Mutating a minibinder against the Nitrospira Fe-S cluster protector protein

Target sequence: MADVACVTCGQTGEAITAPLFLGKLETEIKAKVCLGCWKKWEGMRVMVINEYQVNLGDESGRDLVRKQMKAFLKLGEQADSSKVAENFRPPTS

Starting binder: NSNKKKQKKIYKKLMKHKKMRKWFKKLRKKLGSEELAKEFMKQMASAMAKAKSKKEAKLFALIKLIYLDDNELVKEGMKAVKDFFN

Predicted complex (target, then binder):
Amino acid sequence: MADVACVTCGQTGEAITAPLFLGKLETEIKAKVCLGCWKKWEGMRVMVINEYQVNLGDESGRDLVRKQMKAFLKLGEQADSSKVAENFRPPTS
Amino acid sequence: NSNKKKQKKIYKKLMKHKKMRKWFKKLRKKLGSEELAKEFMKQMASAMAKAKSKKEAKLFALIKLIYLDDNELVKEGMKAVKDFFN
Repeated sequence: MADVACVTCGQTGEAITAPLFLGKLETEIKAKVCLGCWKKWEGMRVMVINEYQVNLGDESGRDLVRKQMKAFLKLGEQADSSKVAENFRPPTS
Repeated sequence: NSNKKKQKKIYKKLMKHKKMRKWFKKLRKKLGSEELAKEFMKQMASAMAKAKSKKEAKLFALIKLIYLDDNELVKEGMKAVKDFFN
């Protein structure tokens, strides 16, 4: 059973073996993220899209989801939850 | 299990739909592998099988598309998915 040292949870977990169709990001995700954390992101992704009414037809909406994915999985981009909230609320400084 | 039976039924319906078959050919060309293109469609069907409503199934199919690294392919795929649910 293949395992990976998961950067998301900090534990060794089951590797992702199925294709993810994520282009350049797929190799990095399979090397760094376990199946359990990937499944948690899949659930979170649905909630993010529903709660913030992200427009999947818009490139900025798709880009927002990719940024949230990287933040959730801890793939080198800082969590940007304030920007997601600001997209649906008046800006504050 | 019951989700696997649902997935196979949905996959067959997707592959019978004219606009989805047209889009599948574009996906196959982009991915360079019929096996990878079939796997993508099976994963879309699997996600749709987990949905508790038609609206949710449409959402899950659209979400599966968004990670393809080809903006035109994604736009065409969204049109095909929306047509499938019409």

All structures and binding effects here are computed predictions, and experiments might show something different.

1. What do Q43Y and I63Y do to the starting binder, the first template? Predicted binding is reduced. Binder Gln43 hydrogen-bonds to the backbone of target Pro19, while binder Ile63 rests against target Arg45 and Ile49. The mutant cannot be placed reliably, so crowding by either tyrosine is only a possible cause.

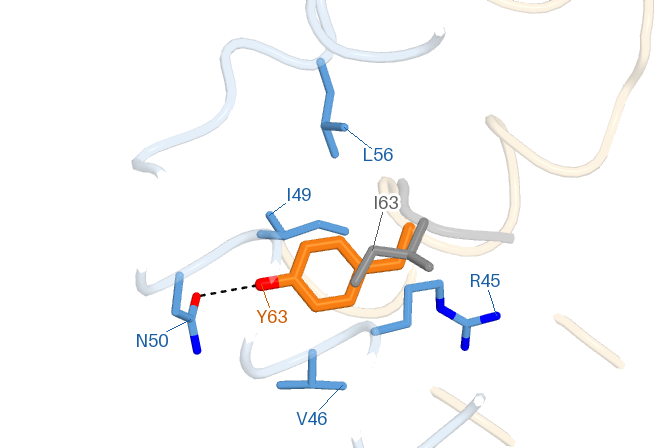
I63Y, with the old side chain gray, the new one orange, and target residues including Arg45 and Ile49 blue. Each close-up shows one of several predicted models, with close polar atoms joined by dashes; only those that persist from model to model count as bonds in the text.

2. How does the template respond to L62E and V74I? Predicted binding is essentially unchanged. Binder position 62 only grazes target Leu56 as either residue, and isoleucine takes over valine's contact with target Arg62. Elsewhere, a contact with target Ile49 appears, while others with Arg45 and Gly57 disappear.

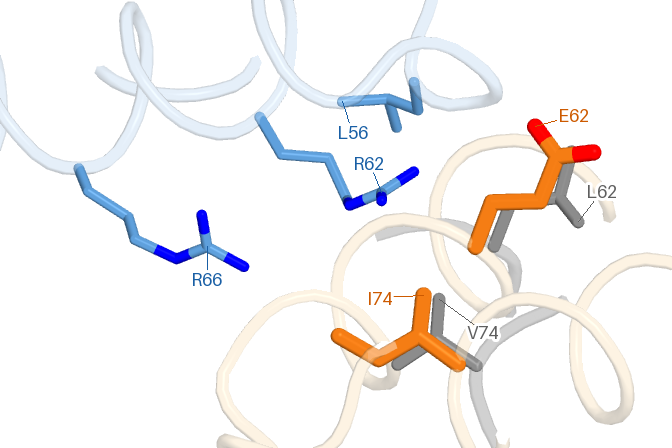
V74I and L62E with target Leu56, Arg62 and Arg66.

3. What follows from F40Y with V74D? The design comes out about level in the prediction. Tyrosine keeps an aromatic ring against target Phe21, while aspartate nearly loses valine's contact with target Arg62. Despite their opposite charges, that pair forms no salt bridge.

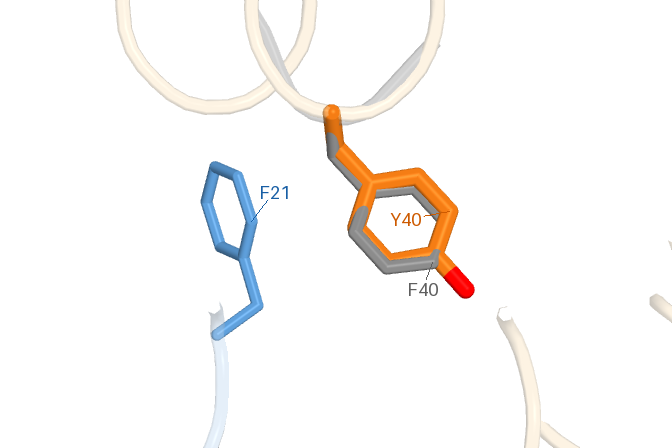
F40Y beside target Phe21.

4. Do I63M and M78L alter predicted affinity? It stays about the same. The flexible binder Met63 retains target Arg45 and Ile49 and adds Val46, but the shorter Leu78 loosens contact with target Leu56 and Gly57. Binder Ile66 also loses its backbone hydrogen bond to target Arg66, so gains and losses may cancel.

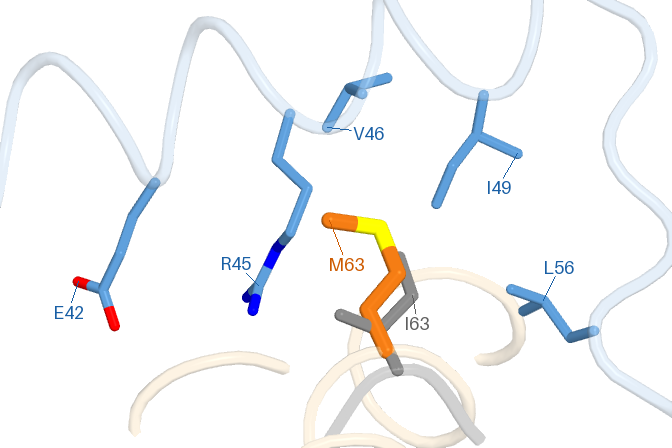
I63M among target Arg45, Val46 and Ile49.

5. What about L59R and Y67F? Predicted binding is effectively unchanged. Binder position 59 remains peripheral, and Phe67 keeps target Leu22 and Arg45 while trading Met69 for Trp38. The tyrosine hydroxyl seems dispensable here.

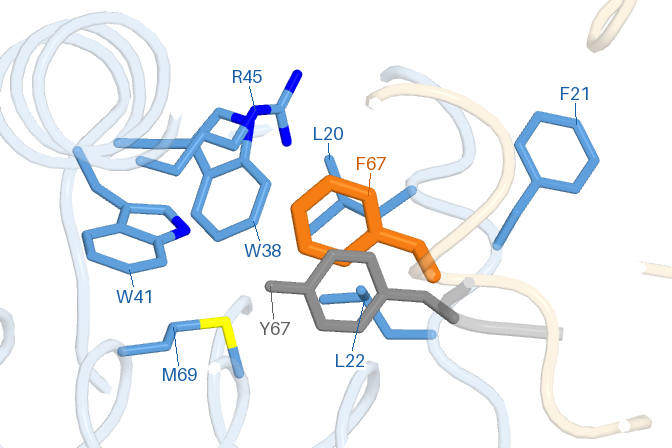
Y67F with target Leu22, Trp38, Arg45 and Met69.

6. How does a design carrying F40I and M78N fare? It comes out behind in the prediction. In the template, binder Phe40 meets target Phe21, and binder Met78 covers target Leu56 and Gly57. Losing the ring or methionine's nonpolar reach could matter, but there is no dependable mutant structure to consult.

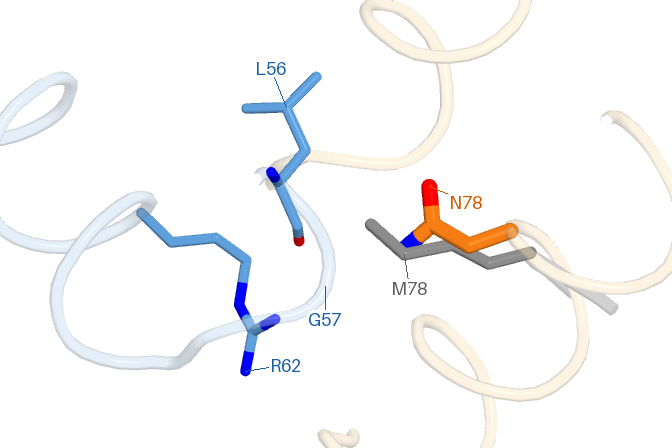
M78N near target Leu56, Gly57 and Arg62.

7. What happens with E39F and F60W? Predicted affinity decreases. Binder Glu39 originally lies against target Pro19 and Phe21, and binder Phe60 against target Val46. The larger replacements may fit poorly, though the modelled complex is too uncertain to tell.

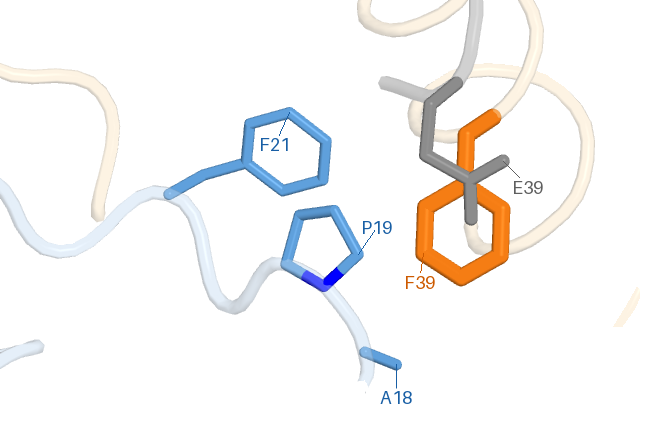
E39F beside target Ala18, Pro19 and Phe21.

8. Does pairing V74I with M78L make a difference? The pair is computed to be roughly neutral. Binder Ile74 maintains contact with target Arg62, while Leu78 only skims target Leu56 and Gly57. As in design 4, methionine's closer fit appears unnecessary.

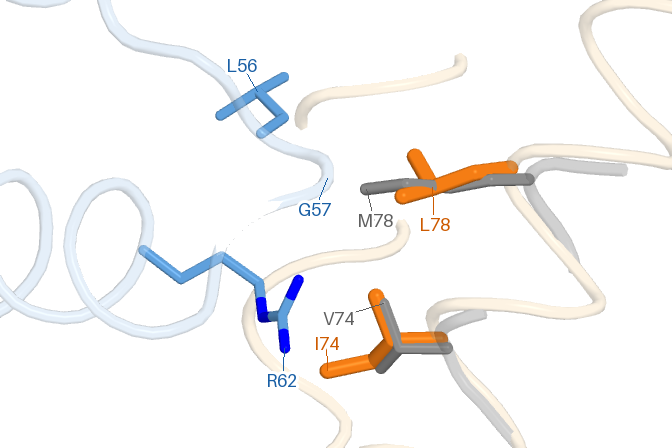
M78L and V74I with target Leu56, Gly57 and Arg62.

9. Where do E39K and L62F lead? Predicted binding is reduced. One mutation reverses a charge beside target Pro19 and Phe21, and the other enlarges a side chain at the edge of target Leu56. No trustworthy arrangement emerges, leaving the cause unresolved.

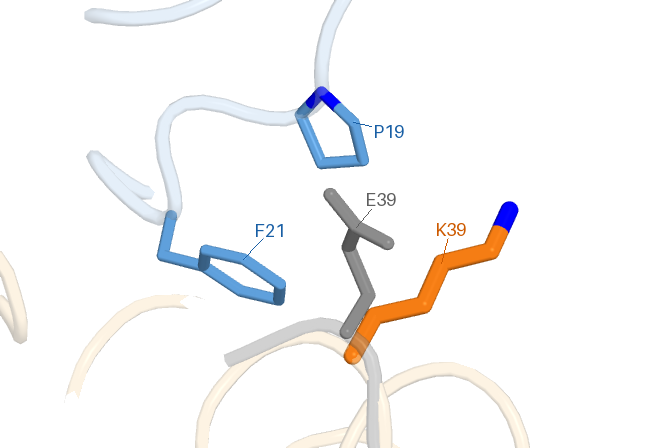
E39K next to target Pro19 and Phe21.

10. What is the effect of Y67Q with D69E? Predicted affinity increases, and this design becomes the template. Binder Tyr67 leaned on target Leu22, Arg45 and Met69; glutamine keeps Leu22 and hydrogen-bonds to Arg45 and the backbone of target Leu20. Binder Asp69 had no stable partner, whereas the longer glutamate reaches target Leu22 and forms a salt bridge with Arg66. Together, these gains plausibly outweigh the lost backbone bond from binder Ile66 to target Arg66.

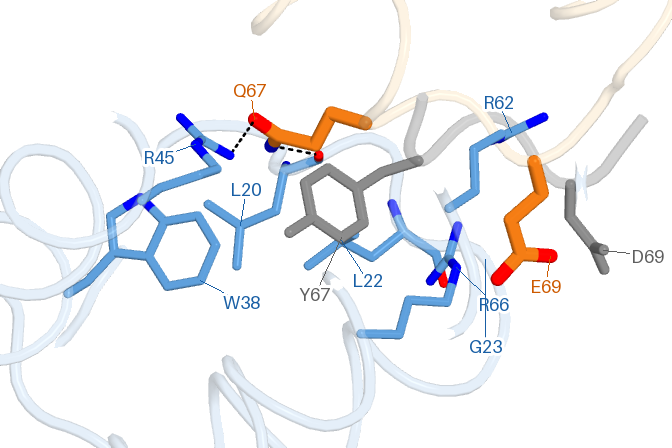
Y67Q and D69E with target Leu20, Leu22, Arg45 and Arg66.

11. How do V74I and K75E affect this template? The design comes out ahead in the prediction, and both mutations are kept. Binder position 74 still touches target Arg62, and Glu75 forms a salt bridge with that arginine, where lysine had no lasting contact. Charge pairing is a plausible explanation, since earlier designs containing V74I were neutral, but K75E is not tested alone.

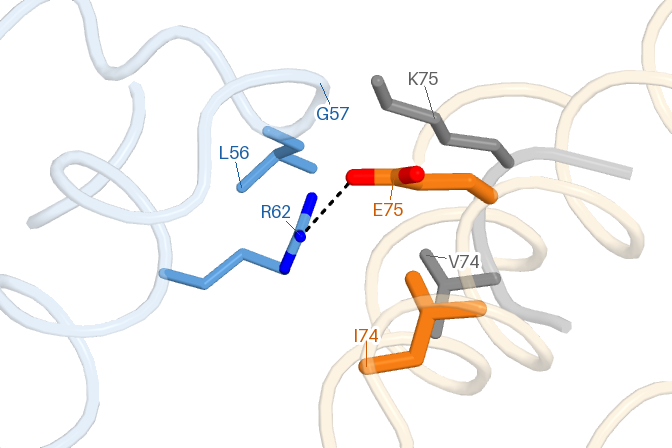
V74I and K75E near target Leu56, Gly57 and Arg62.

12. What results from F40Y and N71D? The pair is computed to be unfavorable. Binder Tyr40 still meets target Phe21, although binder Leu36 loses target Pro19. In the template, binder Asn71 hydrogen-bonds to target Glu59 and Arg62. Aspartate forms salt bridges with target Arg62 and Arg66 but puts a negative charge beside Glu59, which may cost more than the bridges return.

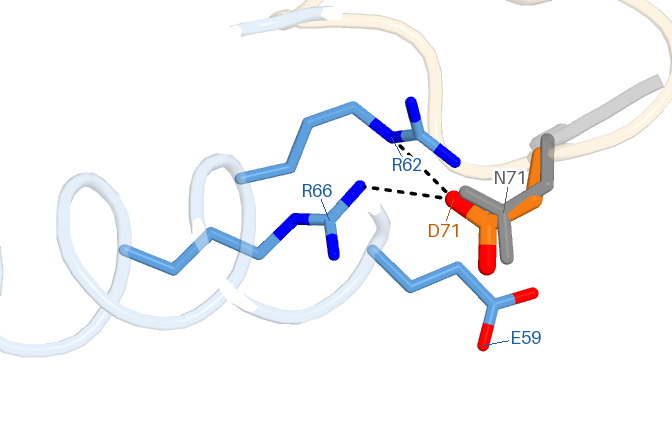
N71D among target Glu59, Arg62 and Arg66.

13. How do F40L and Q67F compare with the template? Predicted affinity decreases. Binder Leu40 keeps target Phe21, but binder Leu36 loses it. Binder Phe67 touches target Leu22, Val65, Arg66 and Met69, yet cannot make glutamine's hydrogen bonds to Leu20 and Arg45. Either the missing bonds or looser packing elsewhere could be responsible.

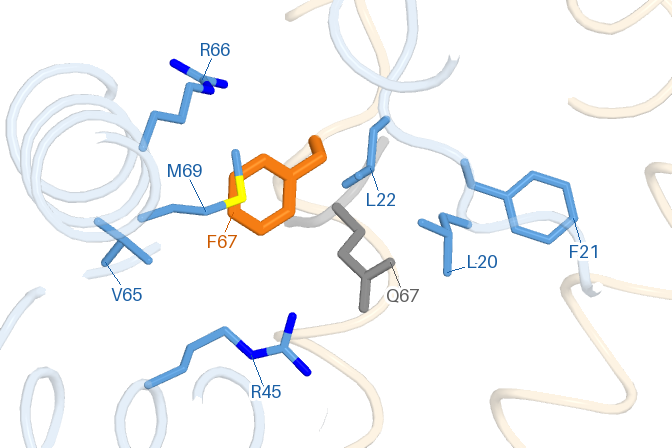
Q67F with target Leu20, Leu22, Arg45 and Met69.

14. What if N71D accompanies Q43M? Predicted binding is reduced. Binder Met43 stays against target Phe21 but gives up the hydrogen bond to Pro19, and binder Asp71 again sits near target Glu59. Binder Lys64 gains a salt bridge with target Glu42 while approaching the like-charged Arg45. Both N71D designs fall behind, though neither isolates that mutation.

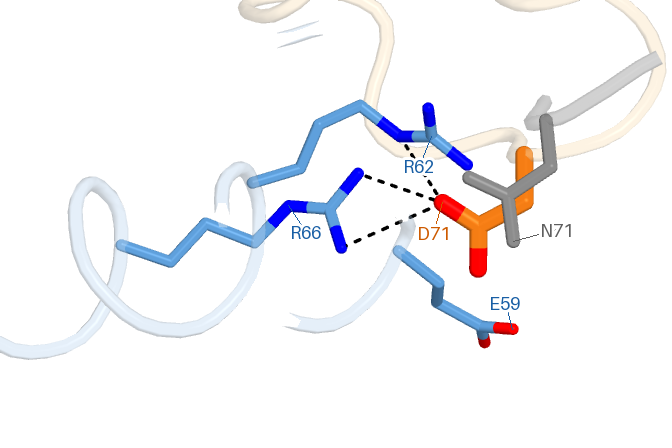
N71D beside target Glu59, Arg62 and Arg66.

15. What comes of L59Q with M78L? Predicted binding is improved, making this the new template. Binder Leu59 merely brushed target Asn50, whereas glutamine's amide hydrogen-bonds to it. Binder Leu78 again makes lighter contact with target Leu56 and Gly57. The new bond may explain the gain, given the earlier neutral designs containing M78L, but the result belongs to the pair.

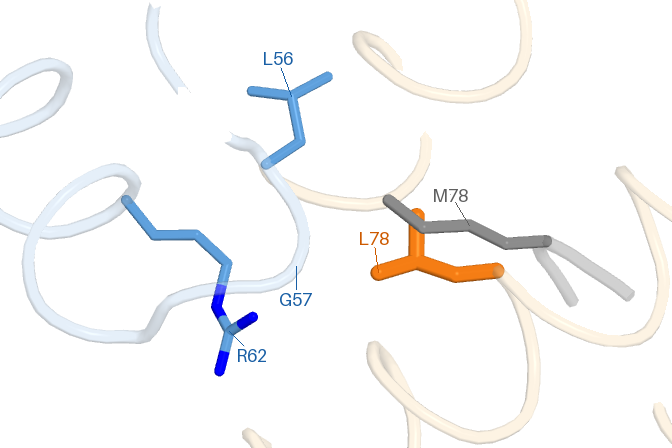
M78L with target Leu56, Gly57 and Arg62.

16. How do N71P and E75K play out? Predicted affinity decreases sharply. Binder Pro71 loses asparagine's hydrogen bonds to target Glu59 and Arg62 and might disturb its own helix. Binder Lys75 gives up the salt bridge to Arg62. Removing both polar partners of this arginine may account for the large drop.

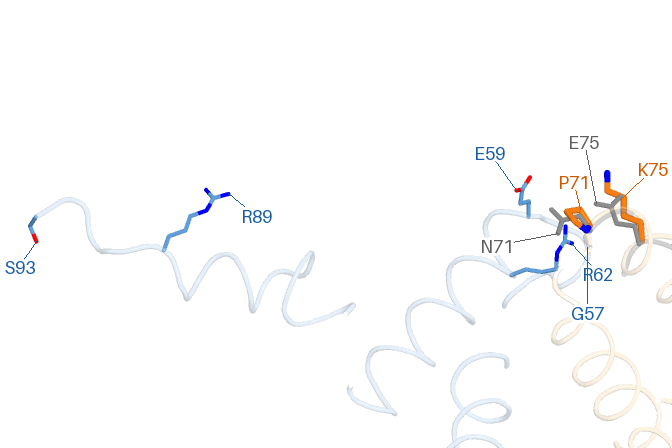
N71P and E75K with target Gly57, Glu59 and Arg62.

Design 15 is the best overall, far ahead of the start in the prediction. It carries L59Q, Y67Q, D69E, V74I, K75E and M78L.

Final binder: NSNKKKQKKIYKKLMKHKKMRKWFKKLRKKLGSEELAKEFMKQMASAMAKAKSKKEAKQFALIKLIQLEDNELIEEGLKAVKDFFN

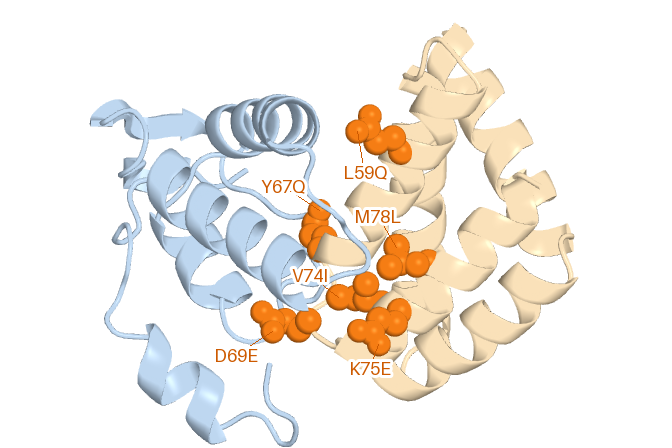
The final complex, with the target pale blue, the binder pale orange and the mutated side chains as orange spheres.

The predictions favor a binder that combines nonpolar packing with well-placed polar groups. Binder Leu31, Leu36, Glu39, Phe40 and Leu68 surround target Phe21, and only designs with an aromatic residue at 40 hold their ground. Hydrophobic binder residues at 60, 63 and 66 cover target Val46, Ile49, Leu56 and Val65.

Amides suit binder positions 43 and 67, which bond to the target's loop backbone, position 59, facing target Asn50, and position 71, between target Glu59 and Arg62. Glutamate suits binder positions 69 and 75, although only Glu75 keeps its salt bridge in the final complex. Binder positions 74 and 78 tolerate conservative swaps.

With the caution that every mutation was tested in a pair, the predictions argue against a negative charge beside target Glu59, lysine at binder position 75, replacing binder Glu39 with phenylalanine or lysine, and trading hydrogen-bonding amides for nonpolar or aromatic side chains.